The target is a DUF2605 domain-containing protein from the cyanobacterium Cuspidothrix issatschenkoi; DUF marks a domain of unknown function. The binder is a nanobody, a single antibody domain. Both chains are numbered sequentially from their first residue, so the nanobody numbers follow no antibody scheme.

Target sequence: MENSNLSNAQLLKVVLEPLLEDFQYWFDHYEQILENEKIQFMSENEQFDLMQRVKTAKNQLITAKMLFAATNEQAGIDMTTVTSWHQLVTECWSVGMRLGLSKESSSI

Starting nanobody sequence: QVQLQESGGGLVQPGGSLRLSCAASGSDFSSYTMGWYRQPPGKQREWVATILGNGLTIYADSVKGRFAISRDNAKNTVYLQMNDLKPEDTAVYYCNAFRLRSPSWGQGTQVTVSS

In silico complex, binder last:
Amino acid sequence: MENSNLSNAQLLKVVLEPLLEDFQYWFDHYEQILENEKIQFMSENEQFDLMQRVKTAKNQLITAKMLFAATNEQAGIDMTTVTSWHQLVTECWSVGMRLGLSKESSSI
Amino acid sequence: QVQLQESGGGLVQPGGSLRLSCAASGSDFSSYTMGWYRQPPGKQREWVATILGNGLTIYADSVKGRFAISRDNAKNTVYLQMNDLKPEDTAVYYCNAFRLRSPSWGQGTQVTVSS
Repeated sequence: MENSNLSNAQLLKVVLEPLLEDFQYWFDHYEQILENEKIQFMSENEQFDLMQRVKTAKNQLITAKMLFAATNEQAGIDMTTVTSWHQLVTECWSVGMRLGLSKESSSI
Repeated sequence: QVQLQESGGGLVQPGGSLRLSCAASGSDFSSYTMGWYRQPPGKQREWVATILGNGLTIYADSVKGRFAISRDNAKNTVYLQMNDLKPEDTAVYYCNAFRLRSPSWGQGTQVTVSS
């Protein structure tokens, strides 16, 4: 039943590669915000810590994309790392919501 | 624009179960990575679980083994089965599509776990 058109590795590529690009988009976006704006509801230490974790996640993404490509999409991606990226993006979204809540809630 | 509507919340005793639903309107639901998130009282919103388009699931450590995320692409719906509920699970629960470059949040559904 599985194996009709794609192997498991090919299926992971079709799903996983776009997910990596989405993480990269969000981390690039929030790195720029955290570097260039003082976030009034965060202490300097809180903002610096979040920024450093975003930079670390970006480096992890670059490495993961290189390894994924270099092994013909056979190297697995550590799910613990993906879990940490989800938690980090959610933290960033919470900051973004507080910064621009009216824009995001209005959607128009 | 994709619109998301959460439902299924309620008041439940510790150890109980609830099943949340998230109905999506819009096209291309099957390609979206979908997730459940929650906001406990007075705390930041936190990630709970993710389901990829191919059905692969990922869970936060605090809910692994107790919660199960699933999807029905024919109905454009994502579910969160919550078992062995604890007072710490009390929160407003939201679903979202990770792929949207501007996260769209609904009103959420309240889950209250109290003895």

The site lies almost entirely on target helices. One stretch runs from Val15 to Trp26, another from Met79 to Met97, and Glu104 adds a loop residue. Much of the surface is greasy or aromatic: Leu16, Leu19, Phe23, Trp26, Val82, Trp93. Polar and charged groups sit among these, notably Glu21, Asp22, His86 and Gln87.

In the starting design, binder Phe98 in CDR3 lies against target Leu19, Asp22, Phe23, Trp26, Val89 and Trp93. Binder Arg99 and Arg101 form salt bridges with target Asp22, and binder Pro103 touches Trp26 and Trp93. From CDR2, Leu52 and Asn54 meet Val15, Ile58 meets Met79, and Thr50 hydrogen-bonds to His86. Framework residues Tyr37, Gln44, Arg45, Trp47 and Trp105 cover much of the helix from Thr83 to Met97.

Every structure here is a computed model, and every change in binding is a model's forecast, not a laboratory observation. Each variant is compared with the working design, the best one so far.

## Variant 1: L52F + Y59A

Two CDR2 swaps: a larger, aromatic side chain at 52 and a much smaller one at 59. The variant scores below the working design, which stays as it is. Phe52 keeps the contact with target Val15 and adds Leu19, while Ala59 loses Tyr59's slight contact with Thr83. The pose also shifts, and binder Arg45 and Trp47 lose their contacts with Met97 and Gln87. The extra bulk at 52 may disturb the fit, but the two swaps cannot be separated here.

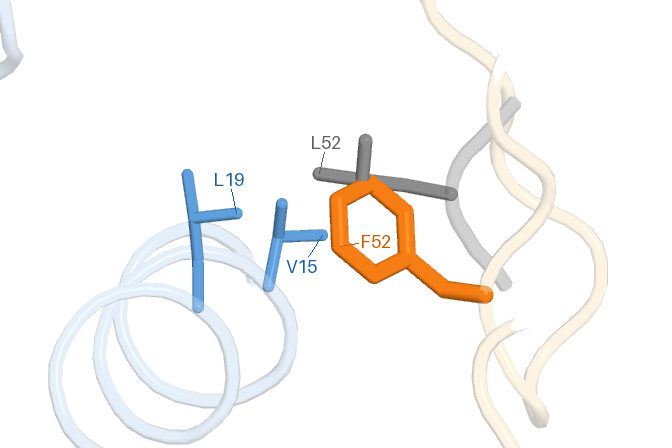
L52F beside target Val15 and Leu19, with the old side chain in gray, the new one in orange and the target's residues in blue. Only one of the repeated predictions is pictured each time, with dashes for its possible hydrogen bonds; only those that persist from model to model count as bonds in the text.

## Variant 2: L52F + F98K

Phe52 returns, now with a lysine in place of Phe98 at the centre of CDR3. Predicted binding is far weaker, and the working design is kept. The model finds no pose it can trust, so the new contacts cannot be read. Lysine is charged and lacks the aromatic ring that Phe98 lays against the target's greasy residues, a likely source of trouble, though this pair alone does not prove it.

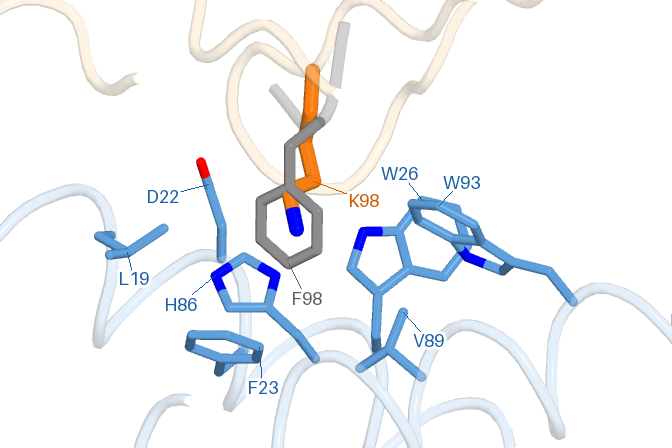
F98K, laid onto the earlier design's pose, near target Leu19, Asp22, Phe23, Trp26, His86, Val89 and Trp93.

## Variant 3: T33M

This swap puts a longer, greasy side chain at CDR1 position 33, where Thr33 only grazes target Leu19. The result is a large predicted loss, and Thr33 stays. No dependable pose emerges. A light contact before the swap does not explain so large a drop; perhaps the position has little room for methionine's extra length.

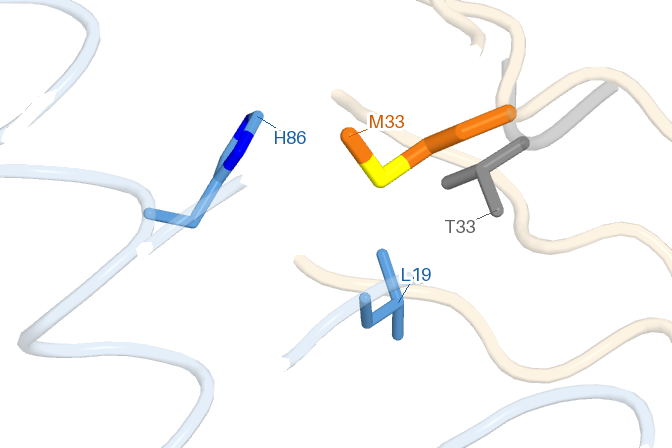
T33M near target Leu19 and His86.

## Variant 4: F98V

Here Phe98 becomes valine, still greasy but smaller and without a ring. The variant scores below the working design, so Phe98 remains. Val98 holds on to target Trp26 and Trp93 but gives up Leu19, Asp22, Phe23 and Val89. The pose shifts too: binder Arg101 now touches Trp26, while Trp47 loses Gln87 and Thr50 loses its packing on His86. The simplest inference is that valine is too small to cover what phenylalanine covers.

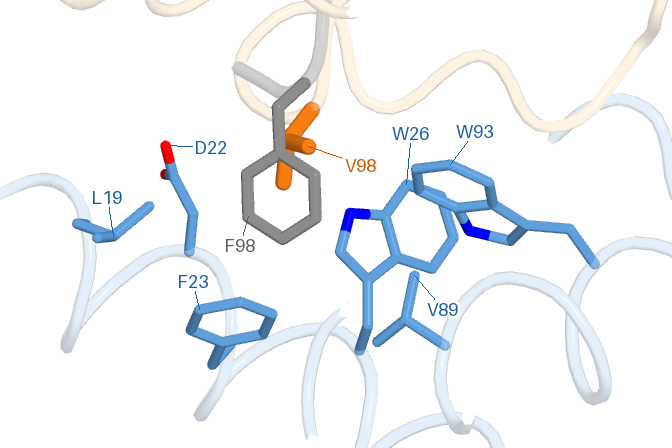
F98V near target Leu19, Asp22, Phe23, Trp26, Val89 and Trp93.

## Variant 5: F98K

This is the lysine swap by itself, without Phe52. Predicted binding is again far weaker, and again the model offers no reliable pose; the working design is unchanged. The lysine is therefore enough to cause a large loss on its own. Nearby target Asp22 could in principle attract the positive charge, but that seems not to repay the loss of an aromatic side chain.

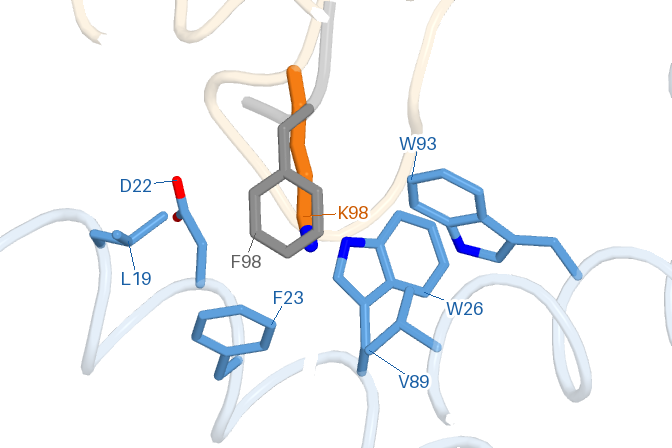
F98K alone, laid onto the earlier design's pose, near target Leu19, Asp22, Phe23, Trp26, Val89 and Trp93.

## Variant 6: F98R + R99S

Arginine replaces Phe98, and serine replaces Arg99, the neighbour that pairs with target Asp22. The variant scores far below the working design, which carries on untouched. With no trustworthy pose, the fate of each contact is unknown. Arg98 brings charge where an aromatic ring was, much as lysine does, while Ser99 cannot form the old salt bridge. Either could contribute, and the pair does not divide the blame.

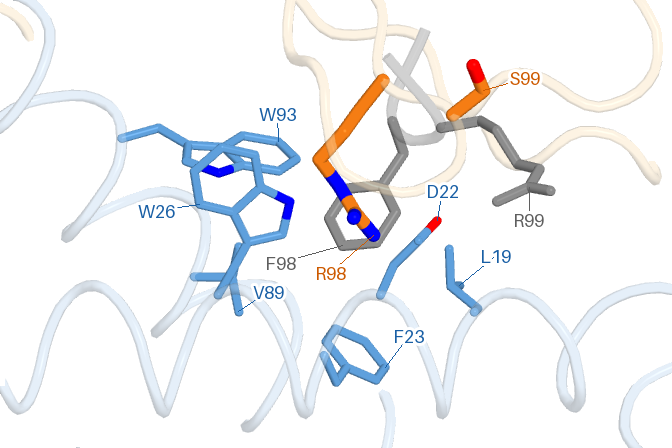
F98R + R99S near target Leu19, Asp22, Phe23, Trp26, Val89 and Trp93.

## Variant 7: F98W + R101G

Phe98 becomes tryptophan, a larger aromatic, and Arg101 becomes glycine, which has no side chain. The pair brings a predicted gain, and both swaps enter the working design. Trp98 keeps target Leu19, Asp22, Phe23, Val89 and Trp93, adds His86 and no longer packs on Trp26. Gly101 gives up a salt bridge with Asp22 and the packing on Tyr25, leaving only slight contact with Tyr25 and Trp26. The broader ring at 98 may outweigh that loss, but the swaps arrive together and share the credit.

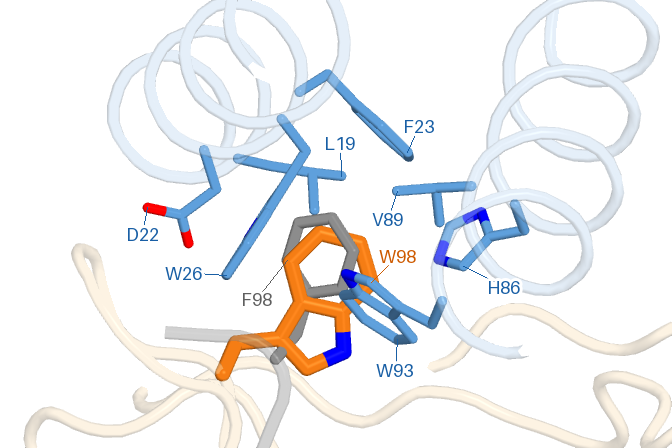
F98W near target Leu19, Asp22, Phe23, Trp26, His86, Val89 and Trp93.

## Variant 8: P103L

Leucine takes the place of Pro103, which now rests on target Trp26 alone. Predicted binding is stronger, and Leu103 is carried forward. It reaches both Trp26 and Trp93, and the backbone of binder Leu100 gains hydrogen bonds to Asp22 and Trp26. Trp98 loses its contacts with His86 and Val89 in exchange. Leucine's flexible, greasy side chain probably suits the two tryptophans, and relieving proline's rigidity may help the loop settle.

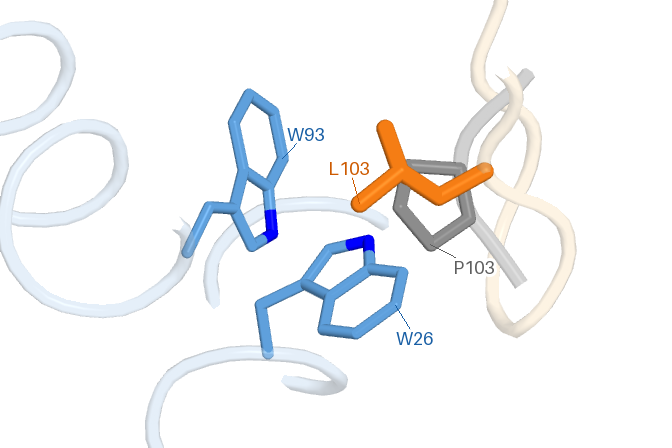
P103L near target Trp26 and Trp93.

## Variant 9: I58K

Back in CDR2, Ile58 packs on target Met79 and His86; the swap makes it lysine. This costs a great deal in predicted binding, and Ile58 is retained. The model has no settled pose to show. Placing a charge where a greasy side chain meets Met79 is a plausible reason.

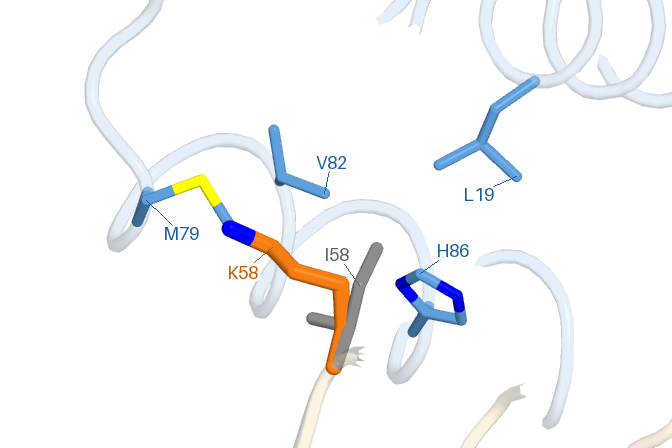
I58K, laid onto the earlier design's pose, near target Leu19, Met79, Val82 and His86.

## Variant 10: W98E

Trp98 gives way to glutamate, which is smaller and negatively charged. The variant scores far below the working design, and Trp98 stays. Glu98 still packs on target Trp26 and hydrogen-bonds to it, but contacts with Leu19, Phe23 and Trp93 go, the pose shifts, and Leu100's backbone loses its bond to Trp26. Glu98 also sits close to Asp22, which carries the same charge, so repulsion probably adds to the lost aromatic packing.

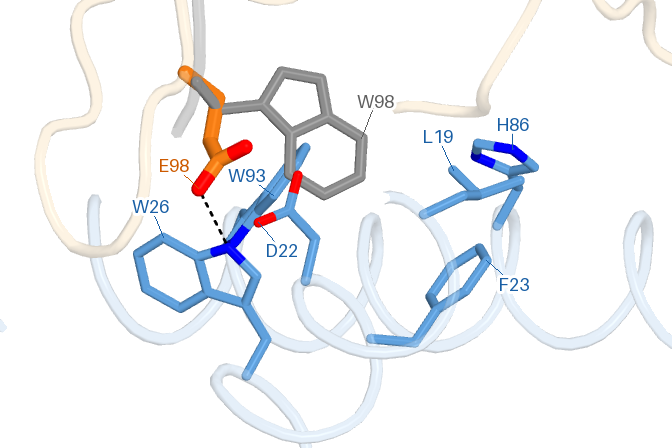
W98E near target Leu19, Asp22, Phe23, Trp26, His86 and Trp93.

## Variant 11: L100S

Leu100 packs on target Glu21, while its backbone bonds to Asp22 and Trp26. The swap makes it serine, small and polar. It earns a predicted gain and joins the working design. Ser100 keeps the backbone bond to Asp22, adds a side-chain hydrogen bond to the same residue and packs on Tyr25. The backbone bond to Trp26 passes to binder Arg99. A polar side chain probably suits acidic Asp22 better than a greasy one beside Glu21.

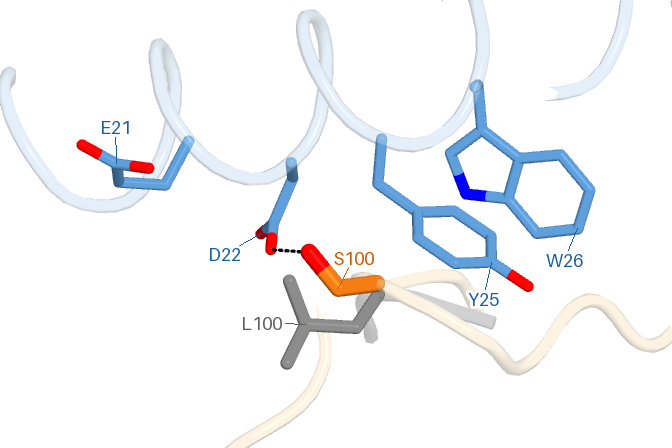
L100S near target Glu21, Asp22, Tyr25 and Trp26.

## Variant 12: S100L + L103S

One swap restores Leu100; the other turns Leu103 into serine. Predicted binding is much weaker, so Ser100 and Leu103 both remain. Leu100 loses the side-chain bond to target Asp22, while Ser103 still touches Trp26 and Trp93. Leucine at 100 was part of a much better-scoring design one step earlier, so the size of the drop points to Ser103 or to the combination. The contacts themselves do not account for it.

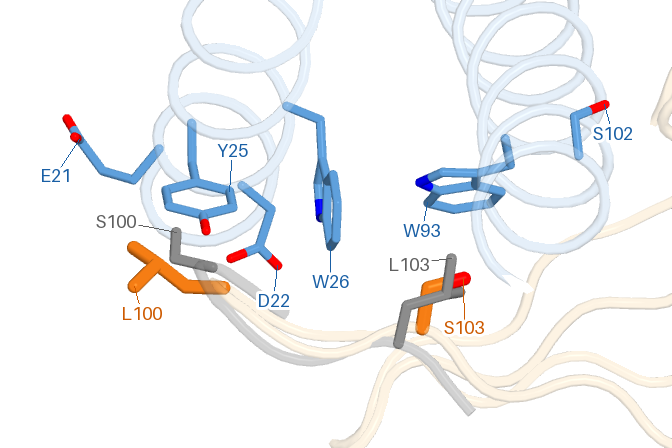
S100L + L103S near target Glu21, Asp22, Tyr25, Trp26, Trp93 and Ser102.

## Variant 13: S104R

Ser104, at the end of CDR3, has no steady contact with the target; here it becomes a long, charged arginine. The variant scores level with the working design, and Ser104 is kept. Arg104 makes only a glancing contact with target Ile108, which fits the lack of change.

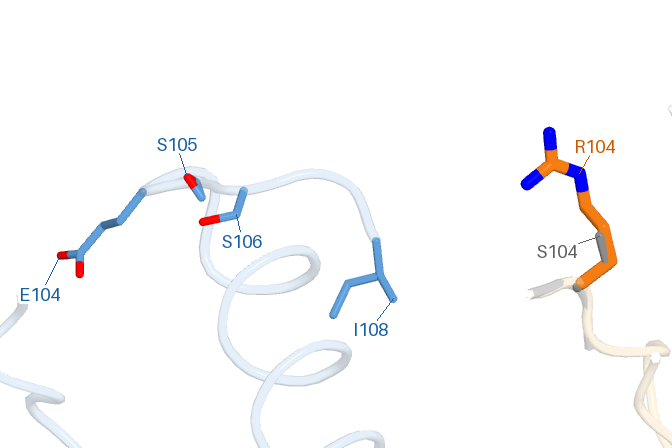
S104R near target Glu104, Ser105, Ser106 and Ile108.

## Variant 14: G101W

Gly101, lightly touching target Tyr25, Trp26 and Glu104, becomes tryptophan. There is no real change in predicted binding, and the glycine stays. Trp101 does pack on Tyr25, yet the added aromatic contact brings no visible benefit. Perhaps it lies at the edge of the interface, where it adds little.

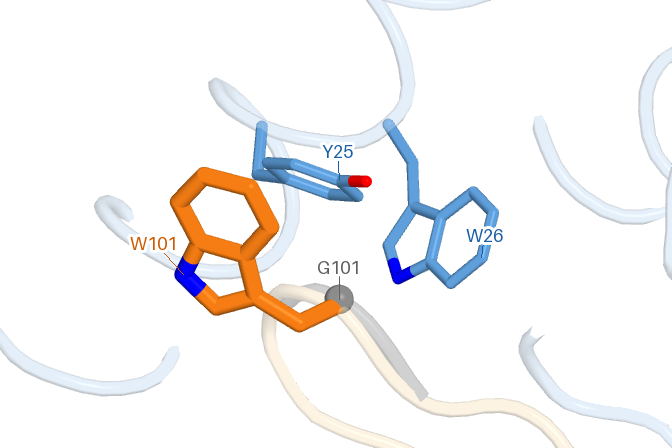
G101W near target Tyr25 and Trp26.

## Variant 15: S102D

Ser102 brushes target Trp26, and the swap gives it a negative charge. The score is about the same as before, so Ser102 stays. Asp102 makes the same faint contact, which suggests that the position tolerates this charge without using it.

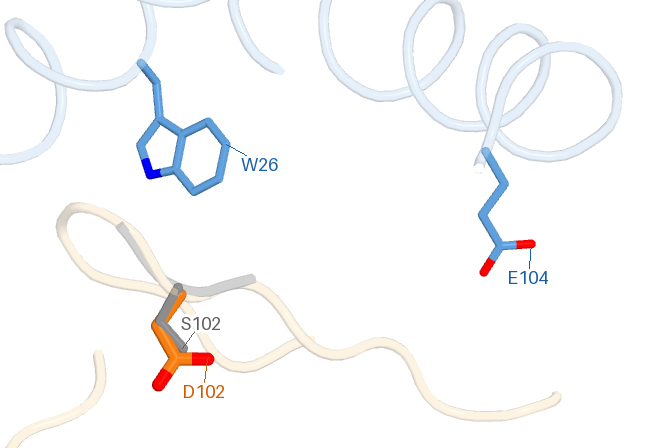
S102D near target Trp26 and Glu104.

## Variant 16: I58Y + S102R

Ile58 becomes tyrosine, and Ser102 becomes arginine. The variant scores far below the working design, which holds its place. The nanobody adopts a different pose: Tyr58 packs on target Thr71 instead of Met79 and His86, and Arg102 finds no steady partner. Tyrosine's bulk and polar hydroxyl may not suit the old site at 58, but Arg102 could also contribute.

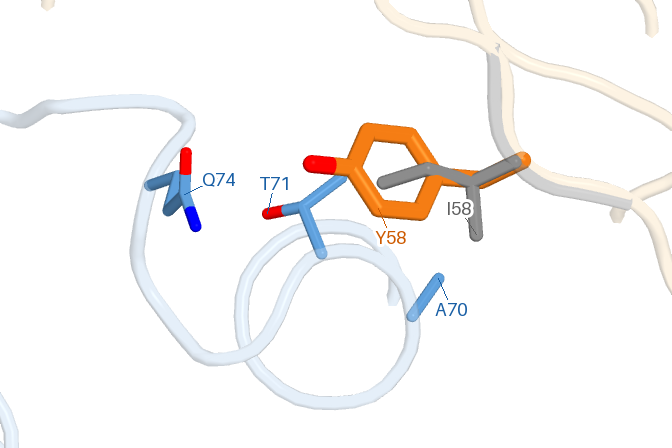
I58Y, with the old binder laid onto the new pose, near target Ala70, Thr71 and Gln74.

## Variant 17: Y59F

The last swap removes only the hydroxyl from Tyr59, which lightly touches target Thr83. Predicted binding is essentially unchanged, and Tyr59 remains. Phe59 makes the same slight contact, so the hydroxyl appears to matter little.

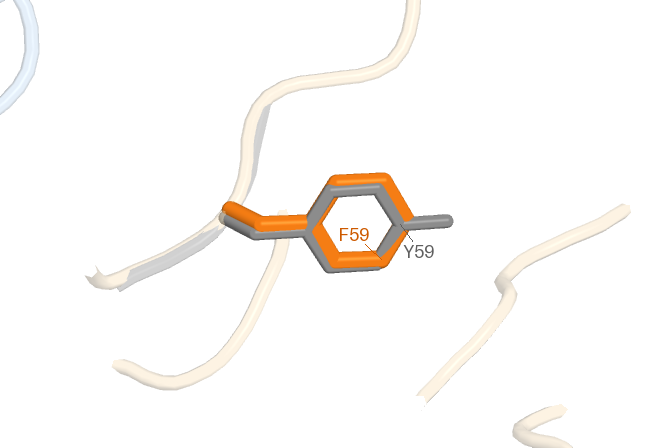
Y59F, where no target residue is close enough to be drawn.

## The final design

The best design carries F98W, R101G, P103L and L100S, and it scores far above the start.

Final nanobody sequence: QVQLQESGGGLVQPGGSLRLSCAASGSDFSSYTMGWYRQPPGKQREWVATILGNGLTIYADSVKGRFAISRDNAKNTVYLQMNDLKPEDTAVYYCNAWRSGSLSWGQGTQVTVSS

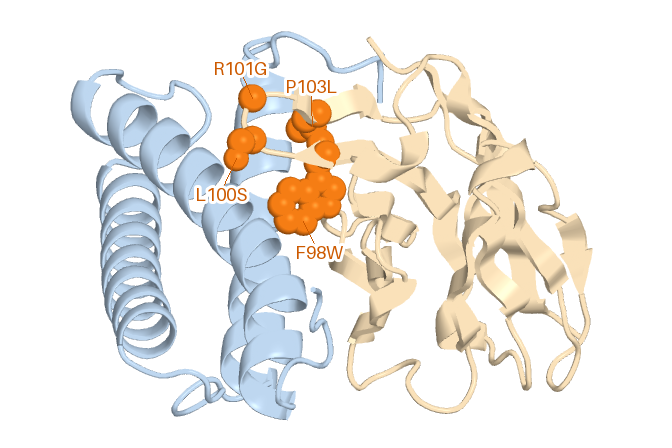
The whole final complex, with the target in pale blue, the binder in pale orange and the side chains that differ from the start as orange spheres.

## What this target wants from a binder

The predictions favor a large aromatic at binder position 98, set among target Leu19, Asp22, Phe23, Trp26 and Trp93. Valine there scores lower, and lysine and glutamate much lower; arginine fails too, though alongside another swap. Tryptophan is in the best design, but its edge over phenylalanine was never tested apart from R101G.

Position 103 favors a greasy, flexible side chain against Trp26 and Trp93. Leucine improves on proline, and serine appears in a variant that does much worse, together with S100L. At 100, a small polar residue that can hydrogen-bond to Asp22 is favored over leucine.

In CDR2, position 58 favors isoleucine against Met79 and His86. Lysine is strongly disfavored, and tyrosine is doubtful because it was tried only with S102R. Leucine at 52 is a sensible default, since phenylalanine was never tried alone. In CDR1, threonine at 33 is better left in place than exchanged for methionine.

Positions 59, 101, 102 and 104 tolerate at least some swaps with little change, so they offer little to gain. Framework Tyr37, Trp47 and Trp105 and CDR2 Thr50 also touch the target in the final model, but no swap tests them. Above all, avoid putting charge at 98 or lysine at 58, where the target presents mostly greasy and aromatic surface.